# Design review: a nanobody against a Bradyrhizobium recombinase domain

The starting design was a nanobody (VHH) modelled along a helix of the resolvase/invertase-type recombinase catalytic domain-containing protein from Bradyrhizobium sp. CCBAU 53338. All structures and outcomes here were computed, and no affinity was measured.

Target: MTLSYDPQNSCAIYARVAHESTEEIDRQVAACAFRASELDREVHHLFVDNGASGMEIGPSLQRLLEMARFGSFGHLIVQDQVRLAKSVGLRIFVLTDLATAGVKVEMLSERTWPYEPNVFTPGLR

Starting design: EVQLVESGGGLVQPGGSLRLSCAASDYPVSSLTNGWYRQAPGKGREFVAAITRFGTTLYADSVKGRFTISRDNSKNTVYLQMNSLRAEDTAVYYCAAFKPSRRIPMYWGQGTQVTVSS

This is the structural model for those sequences.
């Protein structure tokens, strides 16, 4: 469809629920996809862990982190920090890994990262 | 490939109502996640409302309680009912859709003008 593609403007979405629910996954994906369009970003990657607790890195999150390390996308949209990981320690690890890969993380919730005054959080900054 | 055609825009007085339609082709609307955006002159595109394949609705805070998104699968059409219209609702309204998949290209209609003016 599109012949030119810039990974820095490419977006990934991550959705996760602890107990299988295709309906809740679809809701998270819809919210994130429309936000990506509001930010004028194309979504090229969808990662879903449907039935993963968030207390460990699920299979799709693992693949997401690997692709981030290879520069496959520059932006990640998730509903909130807990979708990345329920465990605080694991969440910090994931956010640090994404920041190291240069991925900017957008969260739909109003909660900001504790040390960042702006809403759009580029990793730990 | 999904194609979207909007209709129903027009000029209306404050407090009035309009119903926008978005006819989809090539895919059933029941297999799509559909939404509406608007863009006022000199401003960025703003999310308005969305409806998922399962019928879950999402609304921007600025339109909650006034706008209702719905769909009619038999007509392959998505609707945006806009009530209690205000001057700040003046914009070009765009229908949008995607089919949930590994890659999510967003499809857009051509836009329909809504003008709220005395």
């Amino acid at each position: 469809m599109t012949l030119s593609y810039d990974p820095q403007n490419s977006c990934a979405i991550y959705a996760r629920v602890a107990h299988e629910s295709t309906e809740e996954i679809d809701r998270q994906v819809a919210a994130c996809a429309f936000r990506a369009s509001e930010l004028d970003r194309e979504v090229h990657h969808l990662f879903v862990d449907n039935g993963a607790s968030g207390m460990e890195i699920g299979p799709s999150l693992q693949r997401l982190l690997e692709m981030a390390r290879f520069g496959s996308f520059g932006h990640l949209i998730v509903q909130d920090q807990v979708r990345l990981a329920k465990s605080v320690g694991l969440r910090i690890f994931v956010l640090t890994d994404l920041a190291t890969a240069g991925v900017k993380v957008e969260m739909l919730s109003e909660r900001t990262w504790p040390y960042e005054p702006n809403v759009f959080t580029p990793g730990l900054r | 490939e999904v194609q979207l055609v909007e209709s129903g825009g027009g000029l209306v007085q404050p407090g009035g109502s309009l119903r926008l339609s978005c006819a989809a082709s090539d895919y059933p609307v029941s297999s799509l996640t559909n939404g509406w955006y608007r863009q006022a002159p000199g401003k960025g595109r703003e999310f308005v409302a969305a409806i998922t394949r399962f019928g879950t609705t999402l609304y921007a805070d600025s339109v909650k309680g006034r706008f209702t998104i719905s769909r009619d699968n038999s007509k392959n059409t998505v609707y945006l009912q806009m009530n209690s219209l205000r001057a700040e609702d003046t914009a070009v309204y765009y229908c949008a859709a995607f089919k949930p998949s590994r890659r999510i290209p967003m499809y857009w209609g051509q836009g329909t003008q809504v003008t709220v003016s005395s």

Numbering is sequential along each chain and follows no antibody scheme. The interface centred on target Phe34, which was surrounded by binder Thr33, Tyr37, Phe47, Ala50, Phe98 and Met106. CDR2 covered the helix's early turns, where binder Arg53 formed a salt bridge with target Asp26. In CDR3, Arg102 and Ile104 made backbone hydrogen bonds with target Leu46 and Val43, respectively. Each step was made from, and compared with, the best design so far, called the template.

## 1. P100R

P100R, in CDR3, decreased predicted affinity and was dropped. Pro100 had no lasting contact with the target, and the variant could not be placed reliably, so contacts did not explain the loss. Proline's rigidity may have helped shape this version of the loop.

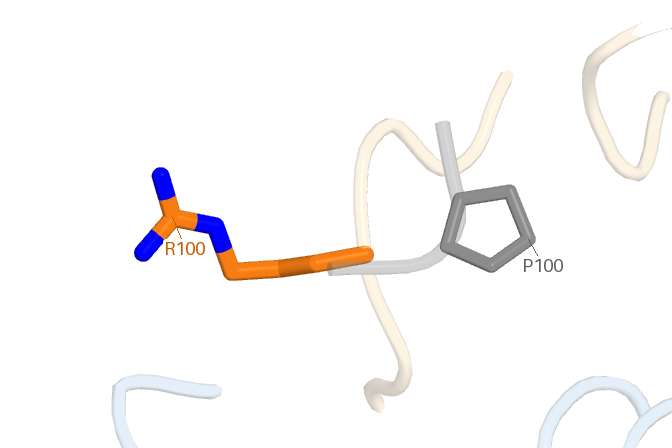
P100R overlaid on the template's pose, with the old side chain gray and the new one orange; target residues, blue in close-ups, are too distant to be drawn. In every panel, a dashed line is a polar contact in that particular model; the text follows the consensus of the predictions, so the two can differ.

## 2. L58F+I104P

Predicted affinity fell sharply with L58F+I104P, and the template stayed. In CDR2, Leu58 had rested against target Arg27, Ala30 and Ala31, while Ile104 in CDR3 had touched target Val43 and Leu46. The new pose was uncertain. Proline lacks an amide hydrogen and might have broken the backbone bond to Val43, but the bulkier Phe58 could also have been responsible.

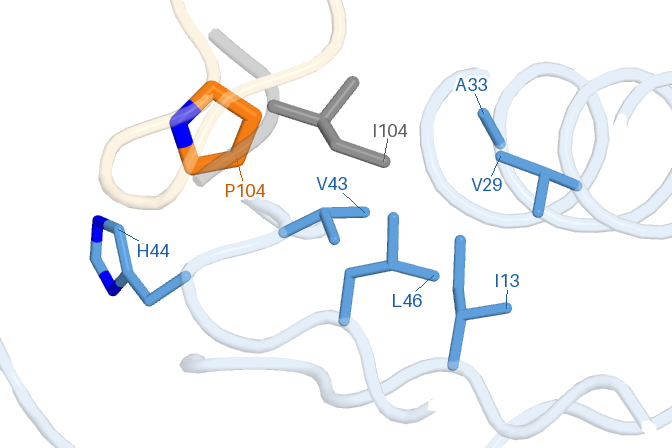
I104P overlaid on the template's pose, with target residues including Val43, His44 and Leu46.

## 3. F98M

F98M lowered predicted affinity and was not kept. The CDR3 ring had covered a hydrophobic patch formed by target Val29, Ala30, Ala33 and Phe34. No dependable pose emerged for the variant, but flexible methionine plausibly filled that space less well than a flat ring.

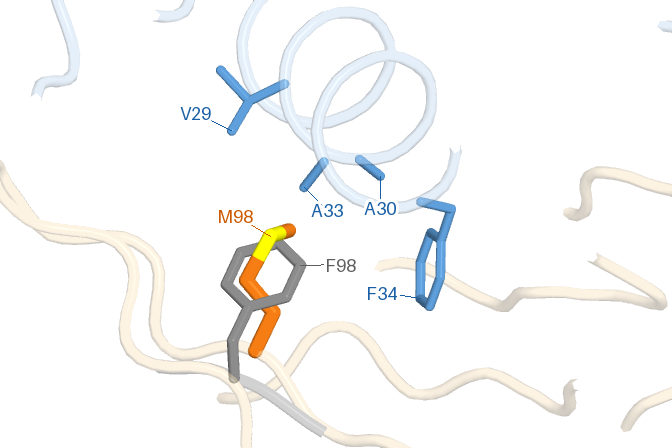
F98M beside target Val29, Ala30, Ala33 and Phe34.

## 4. T33A

A large decrease in predicted affinity followed T33A, leaving the template unchanged. Binder Thr33, in CDR1, had leaned on target Ala30 and Phe34. Shortening it may have loosened that packing in this template, although the variant's position was too uncertain to tell.

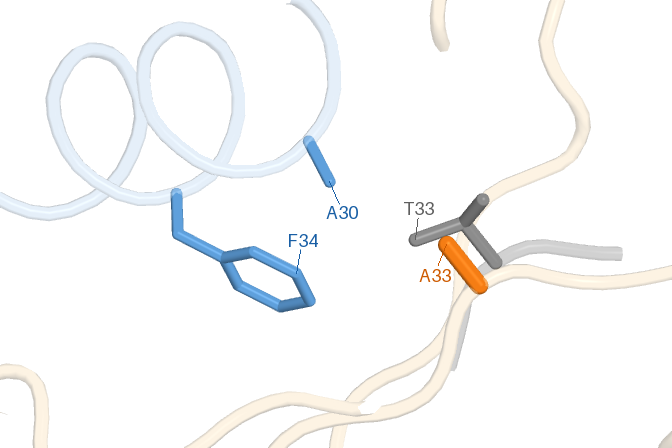
T33A beside target Ala30 and Phe34.

## 5. M106F

M106F increased predicted affinity and became the template. Met106 in CDR3 had contacted target Ala33 and Phe34; phenylalanine kept both and reached Ser37, which binder Trp108 no longer touched. Framework Arg45 also gained a hydrogen bond to the target's Ser37 backbone and a salt bridge with its Asp40. The broader ring probably seated this end of the helix better.

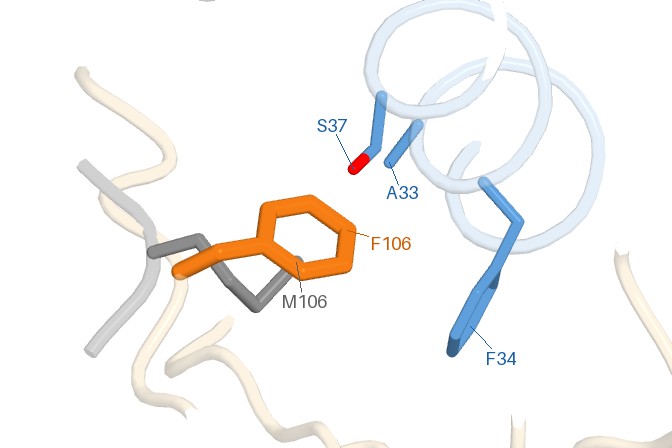
M106F beside target Ala33, Phe34 and Ser37.

## 6. R102D

With R102D, predicted affinity dropped steeply, and the change was discarded. Arg102 in CDR3 had shared a backbone hydrogen bond with target Leu46. Aspartate could make the same bond in principle, so the reversed charge or an altered loop shape may have mattered. The variant lacked a trustworthy pose.

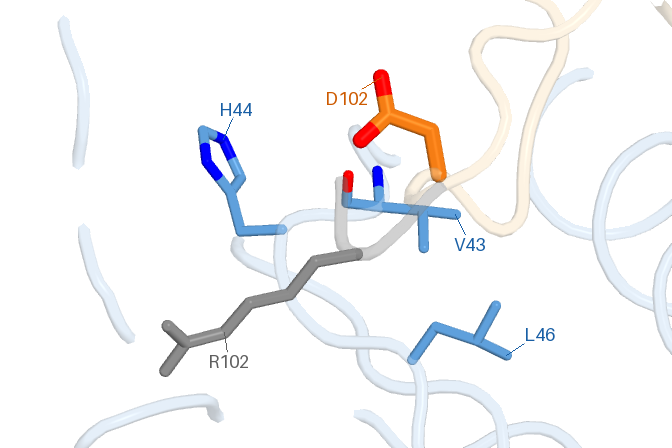
R102D overlaid on the template's pose, near target Val43, His44 and Leu46.

## 7. F98H+P105K

The CDR3 pair F98H+P105K decreased predicted affinity and was set aside. Phe98 had spanned target Val29, Ala30, Ala33 and Phe34, whereas the smaller, more polar histidine reached only Ala33. Position 105 made no persistent contact before or after. Lost hydrophobic packing was the likelier cause, though the changes were not separated.

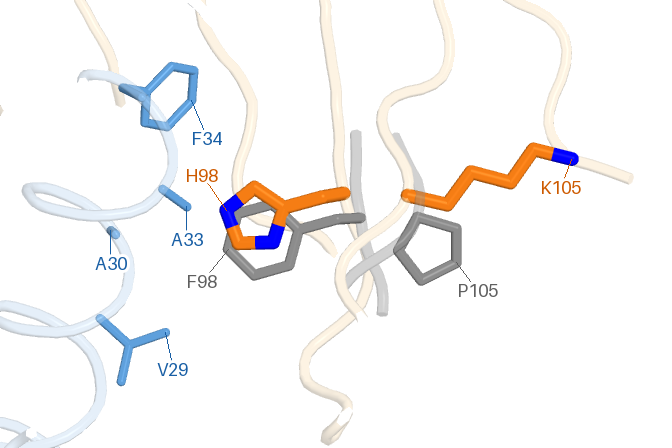
F98H+P105K with target Val29, Ala30, Ala33 and Phe34.

## 8. T33P

T33P greatly reduced predicted affinity, so the template held. Binder Thr33 had lain against target Phe34, and the variant could not be positioned with confidence. Proline restricts the backbone and removes a hydrogen-bond donor, either of which could have distorted CDR1.

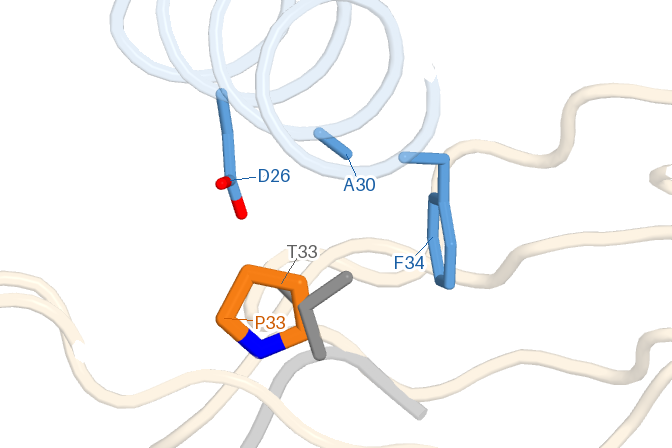
T33P near target Asp26, Ala30 and Phe34.

## 9. R53K+S101D

Predicted affinity decreased strongly after R53K+S101D, and neither change was retained. Arg53 in CDR2 had paired with target Asp26, while Ser101 in CDR3 only grazed target Leu46. Lysine keeps the charge but lacks arginine's forked hydrogen-bonding group, and aspartate may have been unwelcome beside a leucine. With the pose unresolved, both explanations remained open.

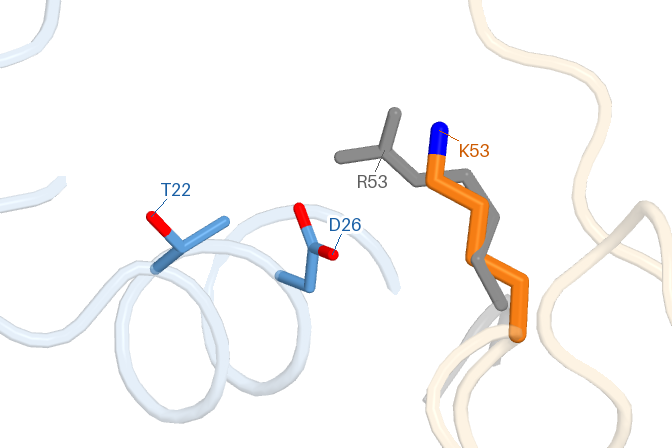
R53K near target Thr22 and Asp26.

## 10. P100R+P105K

P100R+P105K raised predicted affinity, and both CDR3 changes entered the template. Unlike proline, Arg100 formed a salt bridge with target Asp26 and lay against Leu46. Position 105 still had no stable partner. Since P100R alone had been unfavorable in step 1, the gain may have depended on Lys105, on the earlier M106F, or on both.

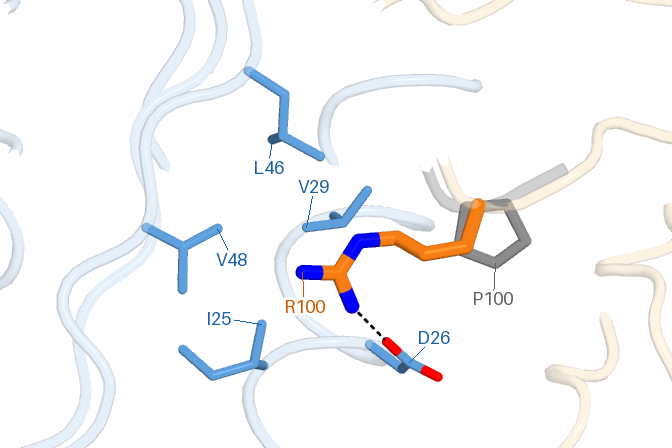
P100R with target Ile25, Asp26, Val29, Leu46 and Val48.

## 11. T33L+Y59L

T33L+Y59L brought a large decrease in predicted affinity and was abandoned. Binder Thr33 had contacted target Phe34, and Tyr59 in CDR2 had brushed target Trp113. Leucine might have crowded Phe34, or losing the tyrosine might have unsettled CDR2; there was no reliable pose to distinguish these.

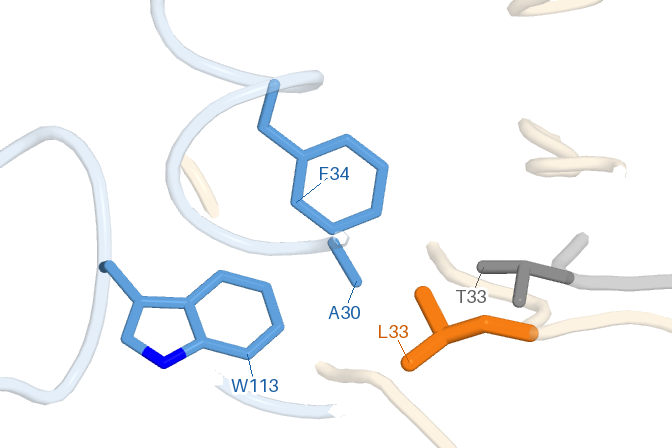
T33L with target Ala30, Phe34 and Trp113.

## 12. T33A+N34V

Predicted affinity increased with T33A+N34V, and this CDR1 pair was carried forward. Binder Ala33 sat against target Phe34 as threonine had, and binder Val34 skimmed it as asparagine had, so contacts did not explain the gain. Valine favors strand conformations and may have steadied the local backbone. T33A alone had been costly in step 4, but the template had since changed, so N34V could not be given sole credit.

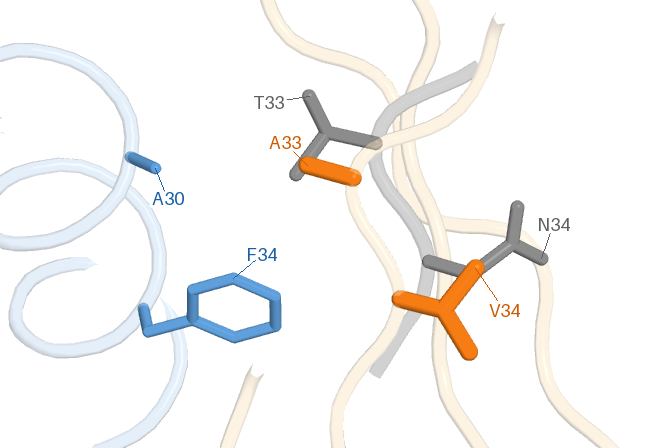
T33A+N34V beside target Ala30 and Phe34.

## 13. A33W+F98W

A33W+F98W cut predicted affinity severely, and the template stood. Binder Ala33 had touched target Phe34, and binder Phe98 had covered target Ala30, Ala33 and Phe34. The variant found no convincing placement. Two tryptophans were probably too bulky for this closely fitted region.

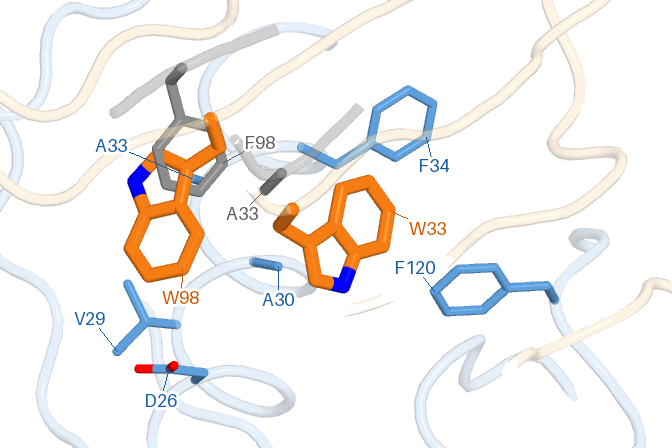
A33W+F98W with target residues including Val29, Ala30, Ala33 and Phe34.

## 14. R100Q

Predicted affinity was essentially unchanged by R100Q, and arginine stayed in the template. In CDR3, Arg100 had bridged to target Asp26 and rested on Val29 and Leu46; glutamine made only glancing contact with them. That salt bridge therefore seemed dispensable, perhaps because binder Arg53 already paired with the same aspartate.

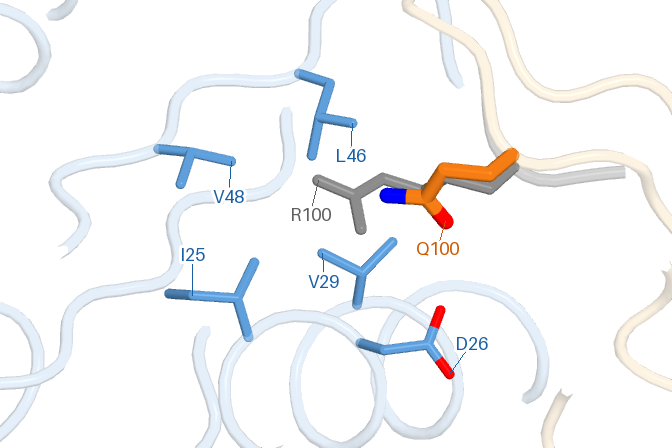
R100Q with target Ile25, Asp26, Val29, Leu46 and Val48.

## 15. G35S

G35S caused a steep decrease in predicted affinity and was not adopted. Gly35 in CDR1 had scarcely reached target Phe34, whereas serine pressed against it. Binder Leu58 also gained contact with Phe34 but lost target Ala30. Glycine probably left room for the target's ring, and even a small polar side chain may have shifted the fit.

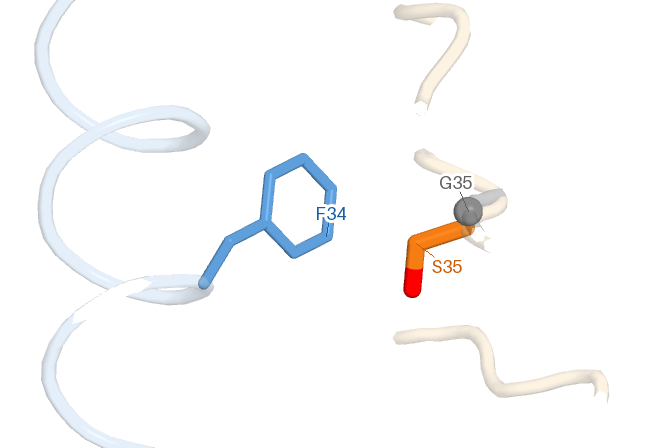
G35S beside target Phe34.

## 16. R53P+R102F

Predicted affinity was far lower with R53P+R102F, so both arginines remained. Pro53 lost the salt bridge to target Asp26, and neighboring binder Phe54 came away from target Thr22 and Asp26. In CDR3, Phe102 made a backbone hydrogen bond with target Leu46, which Arg102 only brushed in this template, while binder Arg100 lost target Val29. Disruption of CDR2 plausibly outweighed the added bond, though neither change was tested alone.

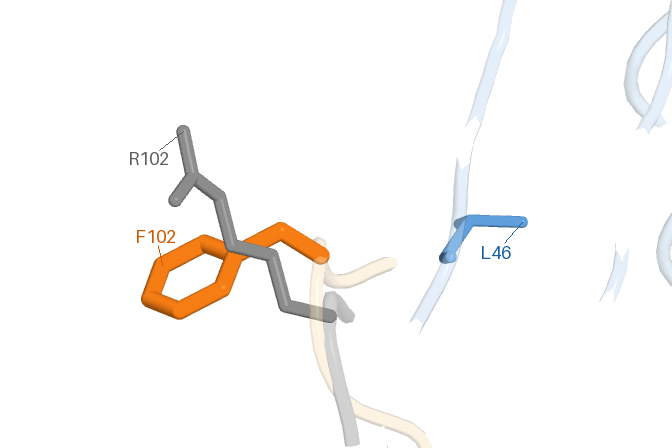
R102F beside target Leu46.

## 17. F98H+F106M

F98H+F106M decreased predicted affinity and did not replace the template. His98 kept target Ala33 and Phe34, lost Ala30 and hydrogen-bonded to Ser37. Met106 kept only target Ser37, giving up Ala33 and Phe34. Elsewhere, binder Tyr37 reached target Ser37 and binder Arg103 hydrogen-bonded to target His44, while binder Leu58 lost target Ala30. The new polar contacts apparently did not make up for CDR3's reduced hydrophobic cover.

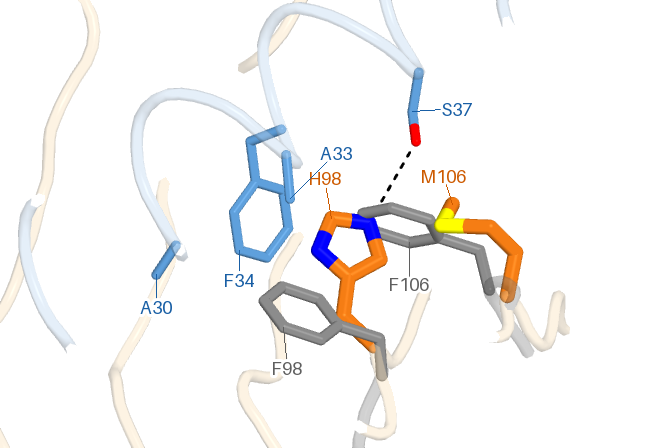
F98H+F106M with target Ala30, Ala33, Phe34 and Ser37.

## 18. G35E+T57S

G35E+T57S sharply lowered predicted affinity and was discarded. Gly35 had lain just within reach of target Phe34, and Thr57 in CDR2 had no consistent target contact. The new pose was uncertain. A charged side chain crowding Phe34 was the likelier cause, in line with step 15, but T57S may have contributed.

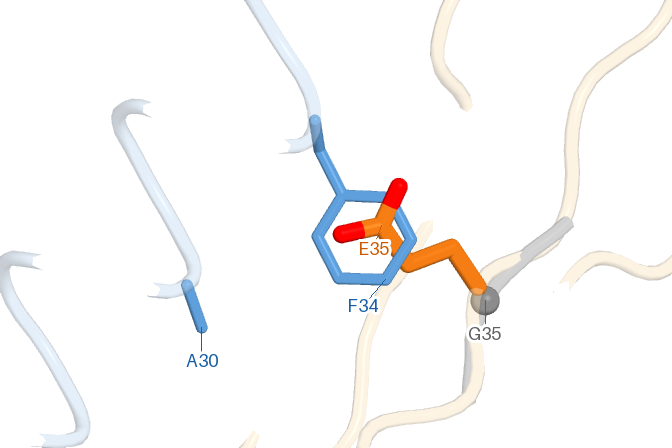
G35E overlaid on the template's pose, near target Ala30 and Phe34.

## The resulting design

The best design was the template from step 12, carrying T33A+N34V+P100R+P105K+M106F. Its predicted affinity was far higher than the starting design's, and its interface was modelled with moderate confidence.

Final design: EVQLVESGGGLVQPGGSLRLSCAASDYPVSSLAVGWYRQAPGKGREFVAAITRFGTTLYADSVKGRFTISRDNSKNTVYLQMNSLRAEDTAVYYCAAFKRSRRIKFYWGQGTQVTVSS

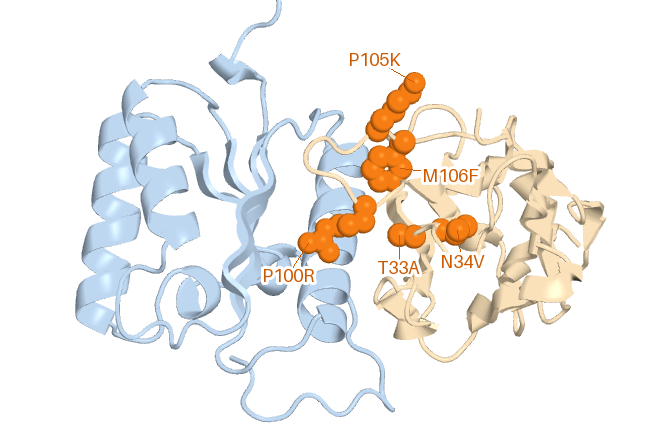
The whole final complex, with the target pale blue, the binder pale orange and side chains that differ from the start as orange spheres.

## What this target wants from a binder

The predictions favored a close hydrophobic enclosure of target Phe34 and the nearby Ala30 and Ala33. Phenylalanine was the best residue tried at binder positions 98 and 106, supported by Tyr37, Phe47, Ala50 and Leu58. CDR1 fared best with glycine at 35 and a small residue at 33, where alanine was favored only alongside Val34 in a later template.

Polar contacts flanked this core. Binder Arg53 and Thr56 engaged target Asp26 and Glu23 at one end, and binder Arg45 met target Ser37 and Asp40 at the other. Binder Ile104 held target Val43 through packing and a backbone hydrogen bond. Position 100 accepted arginine or glutamine about equally.

The predictions disfavored methionine at binder position 98, proline at 33, even a small side chain like serine at 35, and aspartate at 102. Bulky residues at 33, histidine or tryptophan at 98, proline at 104 and replacements for Arg53 also looked worth avoiding, although that evidence came only from paired changes.